# Mutating a minibinder against a Cardiobacterium PepSY domain-containing protein

The target is a PepSY domain-containing protein from Cardiobacterium.

Target sequence: MRKILLSTLAAALTAGAAFAEVPLKALQDLPKDAYIPAGVTFIEGADDETGGVDFTVQSSGKLADIAADIQAKAQERGWTEAANEVGEDSAKFEYKKMNGNELEYSINYVLLPEGGKTQIEVVFLDERK

Starting binder sequence: SEQARRQRYIREKAIEIVEANPDRFGLDVPELKLALDLLFSPDSDPEFAEPNLRLIARYYVDDPEKAAELYAMLLRIIQ

Predicted complex (target, then binder):
């Protein structure tokens, strides 16, 4: 467990600063339910410790191929598609994992070009906890 | 639809805030406007409005304190 993170959060609350997120360091720190395309580089991420995780990874693959991969994996996982926007130089996907009528988690993907690569920005919200 | 109308309203107000405050948040204004157009499209689910604002503030504003400030301003729009 990250003792530094607990003491940092306690100090922030004592000082009245309650909005600090816990920085994430690597791909293994990311939520297991958040599909991440293979072969990406971890750029940055943060955990708000309430079930919300936002992170950025980067792929040398083409945006269209990555978008198609994410859509295929979302279908394989049985995610409900809440939004799908695919443009010339961008893509966005909003998905929900349902258990019957109950929302288990949601995940938002944003794909943008970045210096000949594809930046993938993700927000994962765990509604189970 | 009601969702499309709400998303258009949020997008228009967010762009107004960014354009009125070009130096306040240290923003890359053209890139931020692209993100706003994408994230608040008519097809977006309103339940994703807050996560979309979080992405904008987190990844398009360099200064964490300014990012939190922008997030708070934009969050009041969706209320």
């Amino acid at each position: 467990m990250r003792k530094i993170l607990l003491s940092t959060l306690a100090a922030a609350l004592t000082a009245g600063a309650a909005f600090a997120e816990v920085p994430l360091k690597a791909l293994q720190d990311l939520p297991k339910d958040a599909y991440i395309p293979a072969g990406v580089t971890f750029i940055e991420g943060a955990d708000d410790e309430t079930g919300g995780v936002d992170f950025t990874v980067q792929s040398s693959g083409k945006l269209a191929d990555i978008a198609a991969d994410i859509q295929a994996k979302a279908q394989e996982r049985g995610w409900t598609e809440a939004a799908n926007e695919v443009g010339e130089d961008s893509a966005k996907f909003e998905y929900k994992k349902m258990n019957g009528n109950e929302l288990e988690y949601s995940i938002n993907y944003v794909l943008l070009p970045e210096g000949g690569k594809t930046q993938i920005e993700v927000v994962f919200l765990d509604e189970r906890k | 639809s009601e969702q499309a109308r709400r998303q258009r309203y949020i997008r228009e107000k967010a762009i107004e805030i960014v354009e009125a405050n070009p130096d306040r948040f240290g923003l890359d204004v053209p890139e931020l406007k692209l993100a706003l157009d994408l994230l608040f499209s008519p097809d977006s689910d309103p339940e994703f409005a807050e996560p979309n604002l979080r992405l904008i503030a987190r990844y398009y504003v360099d200064d964490p304190e300014k990012a939190a400030e922008l997030y708070a301003m934009l969050l009041r729009i969706i209320q």

All structures here are computed models of the target with its binder, and every outcome is a prediction drawn from them, not a measurement.

## 1. F48M/R58P

Both mutations fall in the binder's third helix. F48 lies against target residues E94, K96, S106 and N108, while R58 forms salt bridges with the target's E44 and D54.

The mutant ranks far below the starting design, which stays as the template. It has no reliably modelled binding position. Methionine lacks the flat ring of phenylalanine, and proline both removes a charge and tends to break helices, so either could be responsible.

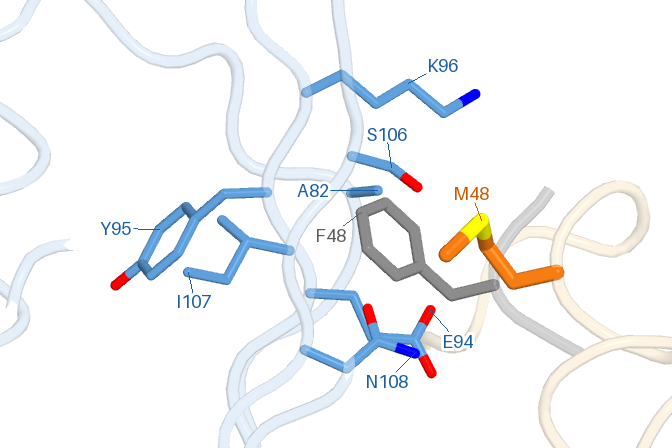
F48M with target residues including E94, K96, S106 and N108; in the close-ups the old side chain is gray, the new one orange and the target blue. These views use one predicted model apiece and draw its polar contacts as dashes; the text counts only contacts that most of the models share.

## 2. F48R

This mutation replaces only the binder's F48, the ring resting on the target strands that carry E94, K96, S106 and N108.

Predicted binding is sharply reduced, and again the binder cannot be placed with confidence. Although arginine could in principle pair with E94, the site seems to need a broad nonpolar side chain more than a charge.

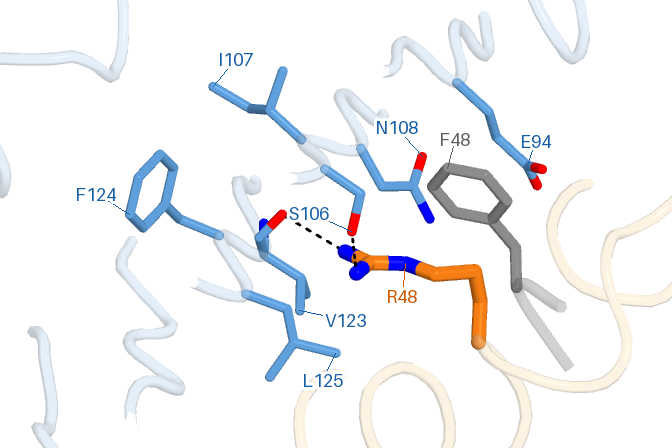
F48R beside the target's E94, S106, N108, V123 and L125.

## 3. A35K

A35, in the binder's second helix, makes no consistent contact with the target.

Lysine here is predicted to improve binding, and the mutant becomes the template. K35 lays its hydrocarbon stem against target L112 and forms a salt bridge with target E121, so the gain probably comes from reaching surface that alanine could not. The binder also shifts: its E47 now contacts the target's S106 and L125 and approaches E127, while its F48 leaves K96.

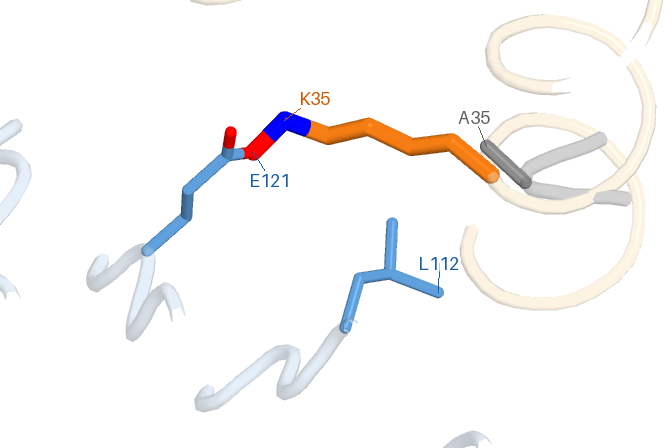
A35K with target residues L112 and E121.

## 4. E31R

One turn earlier in the same helix, the binder's E31 sits close to another negative charge, the target's E114.

The mutant ranks higher, so the template now carries E31R/A35K. R31 forms a salt bridge with E114, hydrogen bonds to the backbone of target P113 and packs against target L112. Turning a likely repulsion into an attraction, with some added packing, is a reasonable explanation.

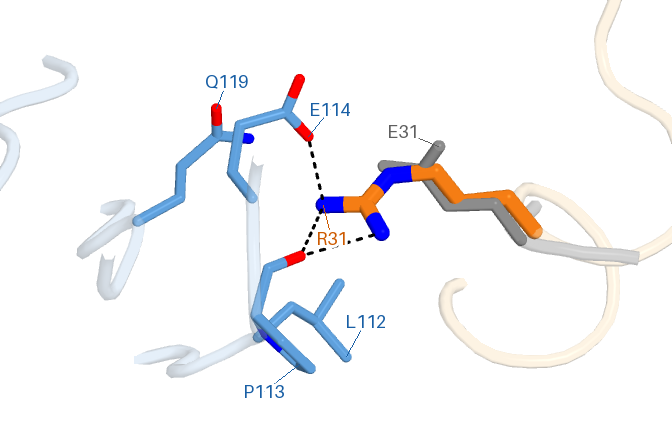
E31R among the target's L112, P113, E114 and Q119.

## 5. R31V/D45N

The binder's R31 engages target L112, P113 and E114. Its D45, in the loop between the second and third helices, has a backbone hydrogen bond to target E94 and a salt bridge with target K96.

Together the mutations are expected to hurt binding badly, and the template stands. V31 keeps no regular contact, and N45 retains only the backbone bond. The binder's E47 also loses its salt bridge to K96. Charge pairs disappear at both sites, and this mutant alone cannot apportion the loss.

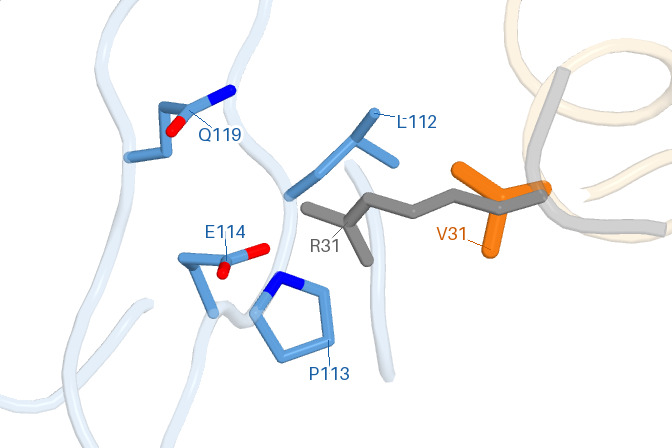
R31V near target L112, P113, E114 and Q119.

## 6. D45T

Threonine now replaces the binder's D45, the loop aspartate that pairs with target K96 and bonds through the backbone to target E94.

This is predicted to impair binding. T45 keeps the backbone bond and adds a hydrogen bond to E94, but the salt bridge is gone, as are the bonds from binder N52 to target N108 and binder Y60 to target Q119. A neutral hydroxyl appears to be a poor substitute for a negative charge beside K96.

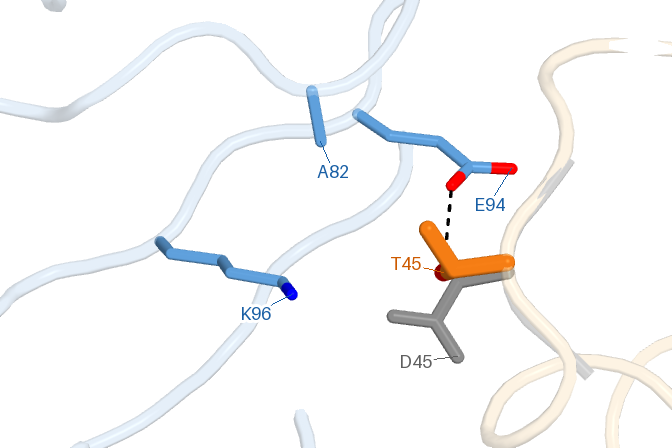
D45T with the target's A82, E94 and K96.

## 7. L39M/E47K

L39, in the binder's second helix, rests on target V110. E47, in the third, pairs with target K96, hydrogen bonds to S106 and packs on L125, but also lies near the like-charged E127.

Predicted binding is essentially unchanged, and neither mutation is kept. M39 only grazes the target's K92, V110 and E121. K47 stays on L125 and forms a salt bridge with E127 while giving up K96 and S106, so trading one charged partner for another may leave little net difference.

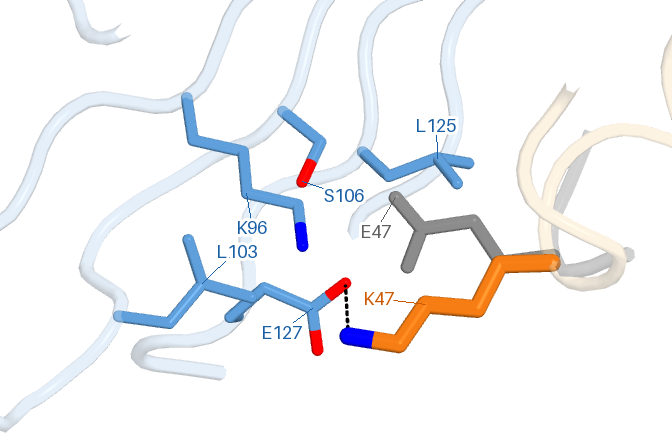
E47K alongside target K96, S106, L125 and E127.

## 8. Y60H

Y60, in the binder's third helix, hydrogen bonds to the target's Q119 and E121.

The mutant ranks about level with the template and is not adopted. H60 has no persistent target contact, and the neighbouring binder residue Y59 lets go of Q119. These bonds apparently contribute little, perhaps because water can satisfy the same polar groups.

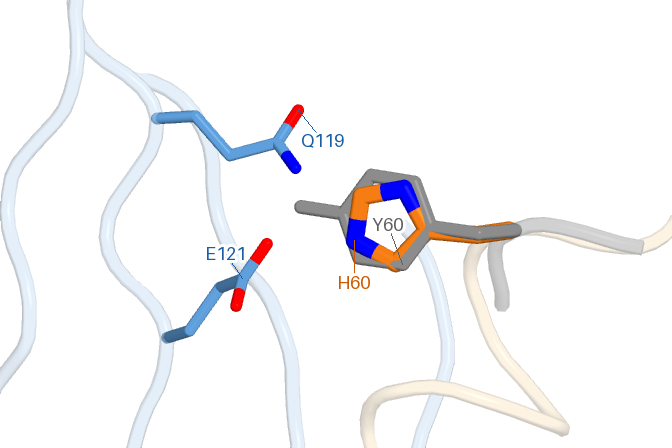
Y60H opposite target Q119 and E121.

## 9. L38S

The binder's L38, in the second helix, packs against target S90 and K92 and makes a backbone hydrogen bond to K92.

With serine, the binder is predicted to bind far more weakly, and the model offers no dependable arrangement of the complex. A small polar side chain cannot cover the strand as leucine does, which suggests that this packing helps seat the helix.

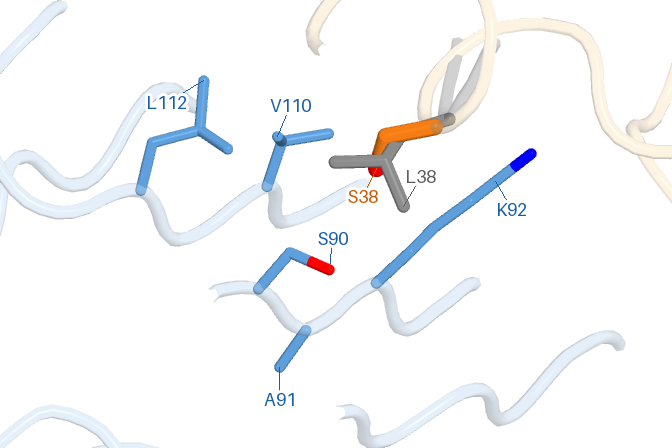
L38S with the target's S90, A91, K92, V110 and L112.

## 10. R58M

In the template, the binder's R58 lies against target F19 and forms salt bridges with an acidic cluster, target E21, E44 and D54.

The mutant ranks much lower. M58 makes no lasting contact, and the binder's R54 and A57 also come away from F19. Methionine is long and preserves the helix but has no charge, so pairing with the cluster is probably what holds this region together. That loss may also have contributed in F48M/R58P.

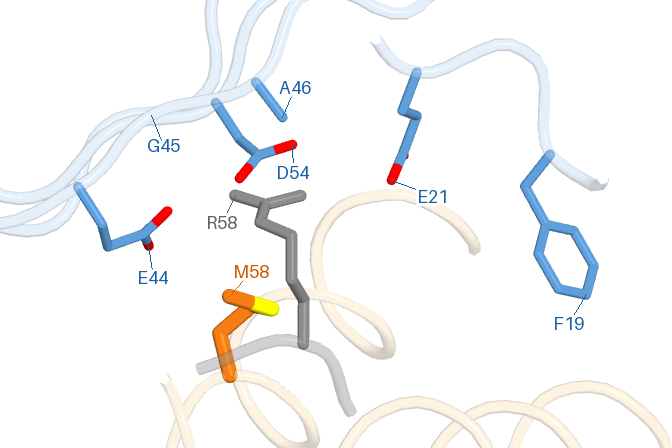
R58M facing target F19, E21, E44 and D54.

## 11. L39M

Here the binder's L39, which packs on target V110, is mutated alone.

There is no appreciable change in predicted binding, and leucine stays. M39 brushes the target's K92, V110 and E121, while binder L38 picks up the packing on V110, possibly compensating. Binder R31 and L34 lose contact with target L112 without an evident net cost. The result also implies that E47K was roughly neutral in the earlier pair.

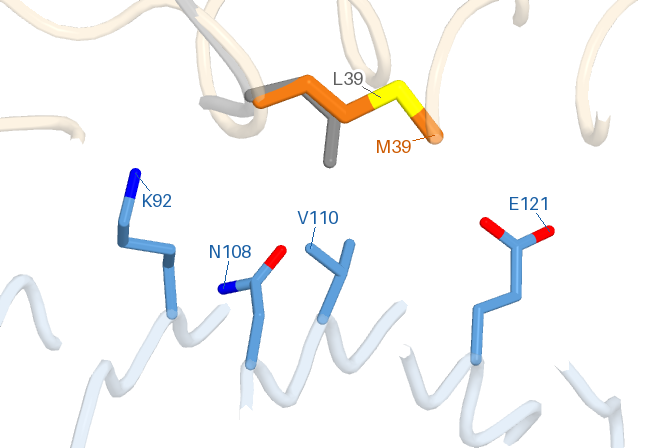
L39M near the target's K92, N108, V110 and E121.

## 12. F48D/N52E

The binder's F48 now covers target E94, S106, I107, N108, V123 and L125. One turn along, its N52 hydrogen bonds to target N108.

The pair is predicted to impair binding severely, and no trustworthy complex emerges. Aspartate removes the ring and would put a negative charge near E94. Every mutant lacking F48 has fared this way, making F48D a plausible cause, though N52E cannot be judged separately.

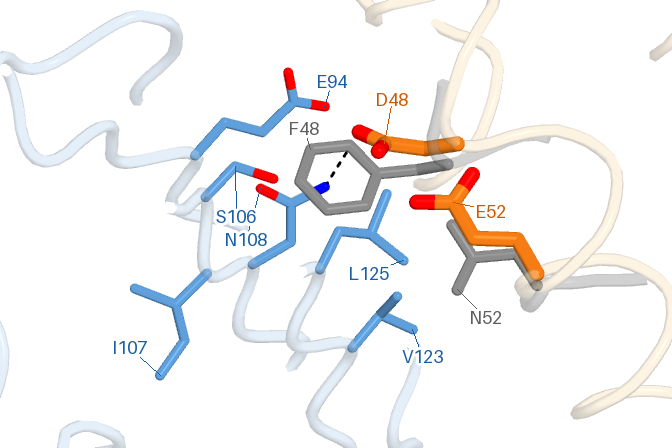
F48D and N52E with target E94, S106, N108, V123 and L125.

## 13. S41Y/R58Q

S41, in the binder's loop, hydrogen bonds to target E85 and K92 and sits snugly against E85. The binder's R58 contacts target F19 and pairs with E21, E44 and D54.

Predicted binding falls steeply, with the binder's placement left uncertain. Glutamine can donate hydrogen bonds but, like methionine, cannot offset the acidic cluster's charge. Tyrosine may also crowd the loop, although the loss of R58 could be enough on its own.

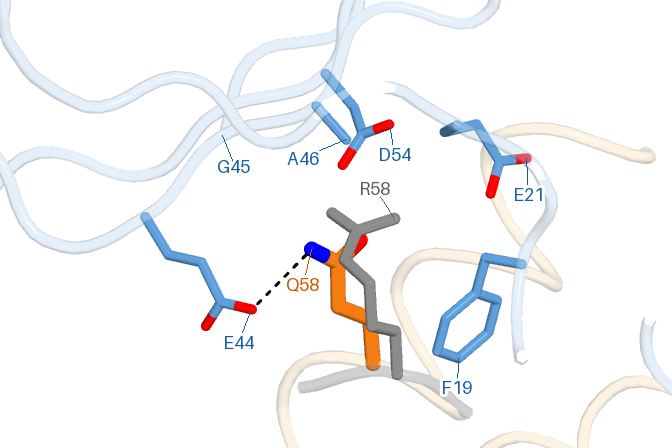
R58Q beside the target's F19, E21, E44 and D54.

## 14. D43Y

The binder's D43, also in the loop, packs on target A83 and lies close to the negative charge of target E85.

Tyrosine is expected to hurt binding greatly. Y43 makes only glancing contact with the target's A83, E85 and E94; binder S44 gains a hydrogen bond to target K92, and binder L39 leaves target V110. Removing a like charge evidently does not suffice. A bulky ring may disturb the loop, but the contacts do not explain so large a drop.

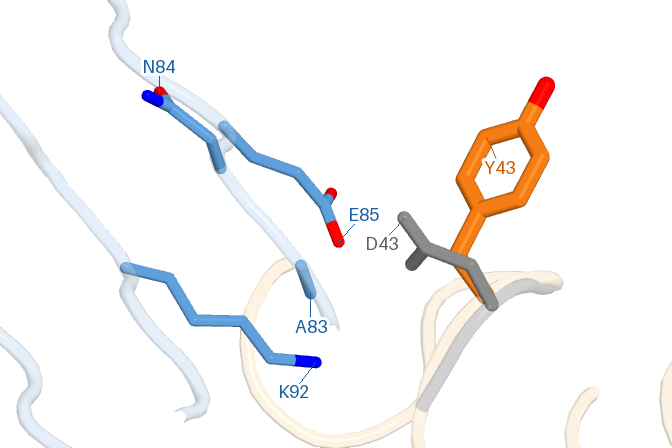
D43Y with target A83, N84, E85 and K92.

## 15. D45N

This mutation, tried earlier with R31V, swaps the binder's D45 for its uncharged amide counterpart. The aspartate pairs with target K96 and has a backbone bond to target E94.

The mutant ranks lower than the template. N45 keeps the backbone bond but not the salt bridge, and binder E47 loses its links to target K96 and S106. Since both asparagine and threonine fall short, the charge seems to be what matters. The larger drop for R31V/D45N suggests that losing R31 carried its own cost.

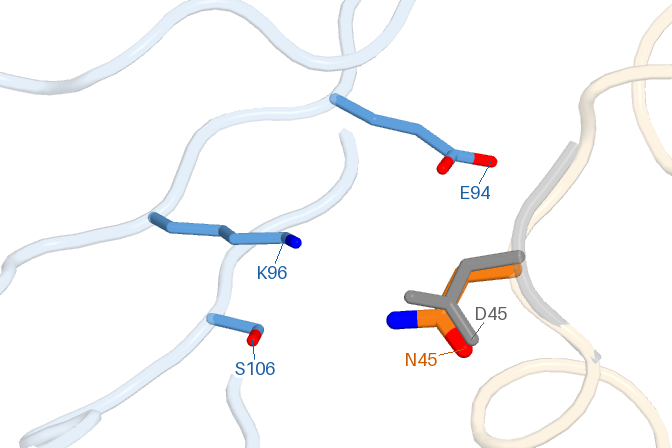
D45N next to the target's E94, K96 and S106.

## 16. D43S

A small polar residue now takes the place of the binder's D43, which touches target A83 and neighbours target E85.

Predicted binding is reduced, though less than with tyrosine. S43 hydrogen bonds to E85 and binder S44 to target K92, but the distant binder residue Y60 loses its bonds to target Q119 and E121. Bulk alone cannot account for both results at position 43. Aspartate may help shape the loop, something the contacts do not establish.

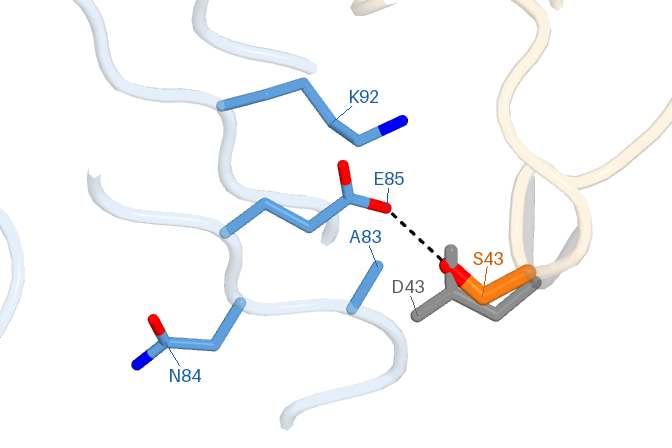
D43S with target residues A83, N84, E85 and K92.

## 17. L39V/Y59R

The binder's L39 packs on target V110. Its Y59, in the third helix, lies against target E44 and Q119 and hydrogen bonds to Q119.

This mutant is predicted to bind more tightly and becomes the template. R59 keeps the E44 packing and the Q119 bond and adds a salt bridge with E44, while V39 only skims the target's K92, N108 and V110. Binder L34 gains contact with target S90, and binder E47 loses its pairing with K96. More positive charge at the acidic cluster is a plausible source of the gain, but neither mutation is tested alone.

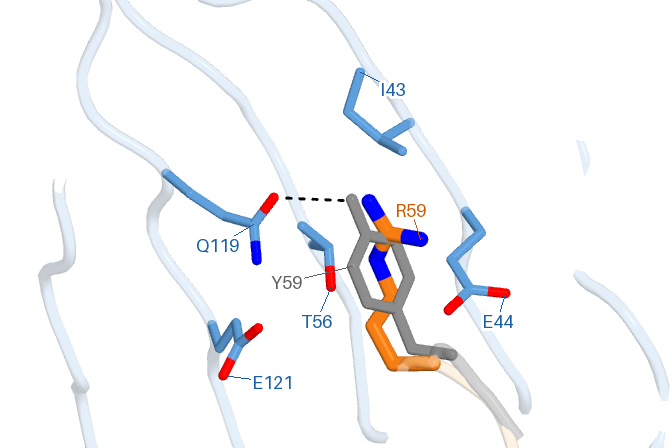
Y59R among the target's I43, E44, T56, Q119 and E121.

## 18. N52D/Y60N

In the new template, binder N52 hydrogen bonds to target N108, and binder Y60 both bonds to and packs against target E121.

The ranking scarcely moves, and the template is retained. D52 preserves the bond to N108, whereas N60 has no stable contact. As with Y60H, the tyrosine looks dispensable, and position 52 seems able to use either an amide or a similarly sized acid, unless opposing effects cancel.

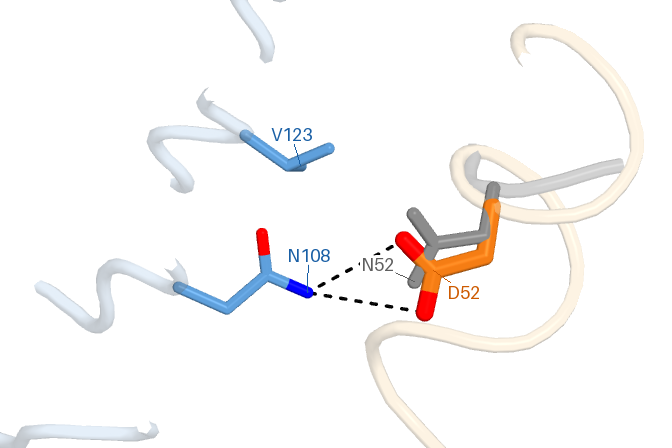
N52D with target N108 and V123.

## 19. E47S

The binder's E47, no longer paired with target K96, still hydrogen bonds to target S106, packs on L125 and lies near the like-charged E127.

Predicted binding holds steady, and the mutation is not kept. S47 has only slight contact with L125. Relief from E127 may balance the lost interactions, and the earlier result with lysine also points to a tolerant position.

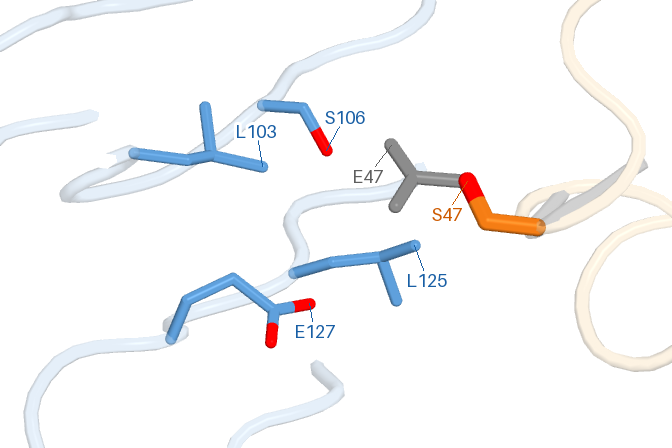
E47S near the target's K96, S106, L125 and E127.

## The final design

The best design of the run carries E31R/A35K/L39V/Y59R. It ranks far above the starting binder, and its interface is modelled with confidence.

Final binder sequence: SEQARRQRYIREKAIEIVEANPDRFGLDVPRLKLKLDLVFSPDSDPEFAEPNLRLIARRYVDDPEKAAELYAMLLRIIQ

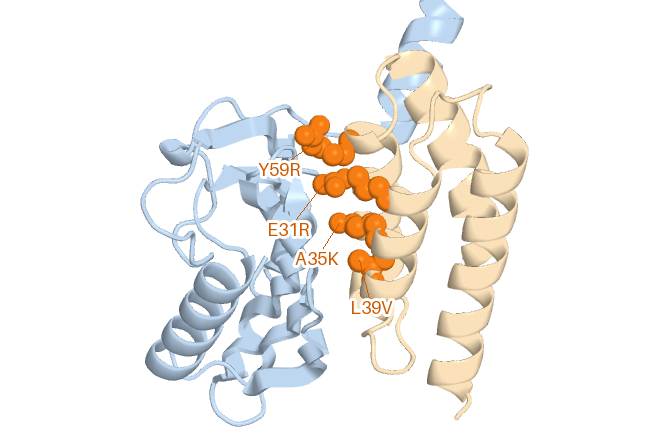
The whole final complex, with the target pale blue, the binder pale orange and the side chains that differ from the start as orange spheres.

## What this target wants from a binder

The predictions favor nonpolar packing on the target's strands, flanked by long, positively charged side chains that reach its acidic residues. The packing depends on binder F48, spread across the patch around target N108, V123 and L125, and on binder L38, against target S90 and K92. Charged replacements at 48 and a small polar one at 38 go with large predicted losses.

Among the charges, the models favor keeping binder R58 at the target's E21, E44 and D54, where no neutral replacement tried holds up. Arginine at binder position 31 and lysine at 35 each improve predicted binding, probably by packing on target L112 while reaching E114 and E121, respectively. Arginine at 59 suits target E44, though its support comes only in combination with L39V.

In the binder's loop, the predictions favor aspartate at 45, opposite target K96, and also at 43 despite the nearby target E85. Neutralizing either is best avoided, especially with a bulky ring at 43. Binder positions 39, 47 and 60 appear the most forgiving, and position 52 seems to accept aspartate as well as asparagine.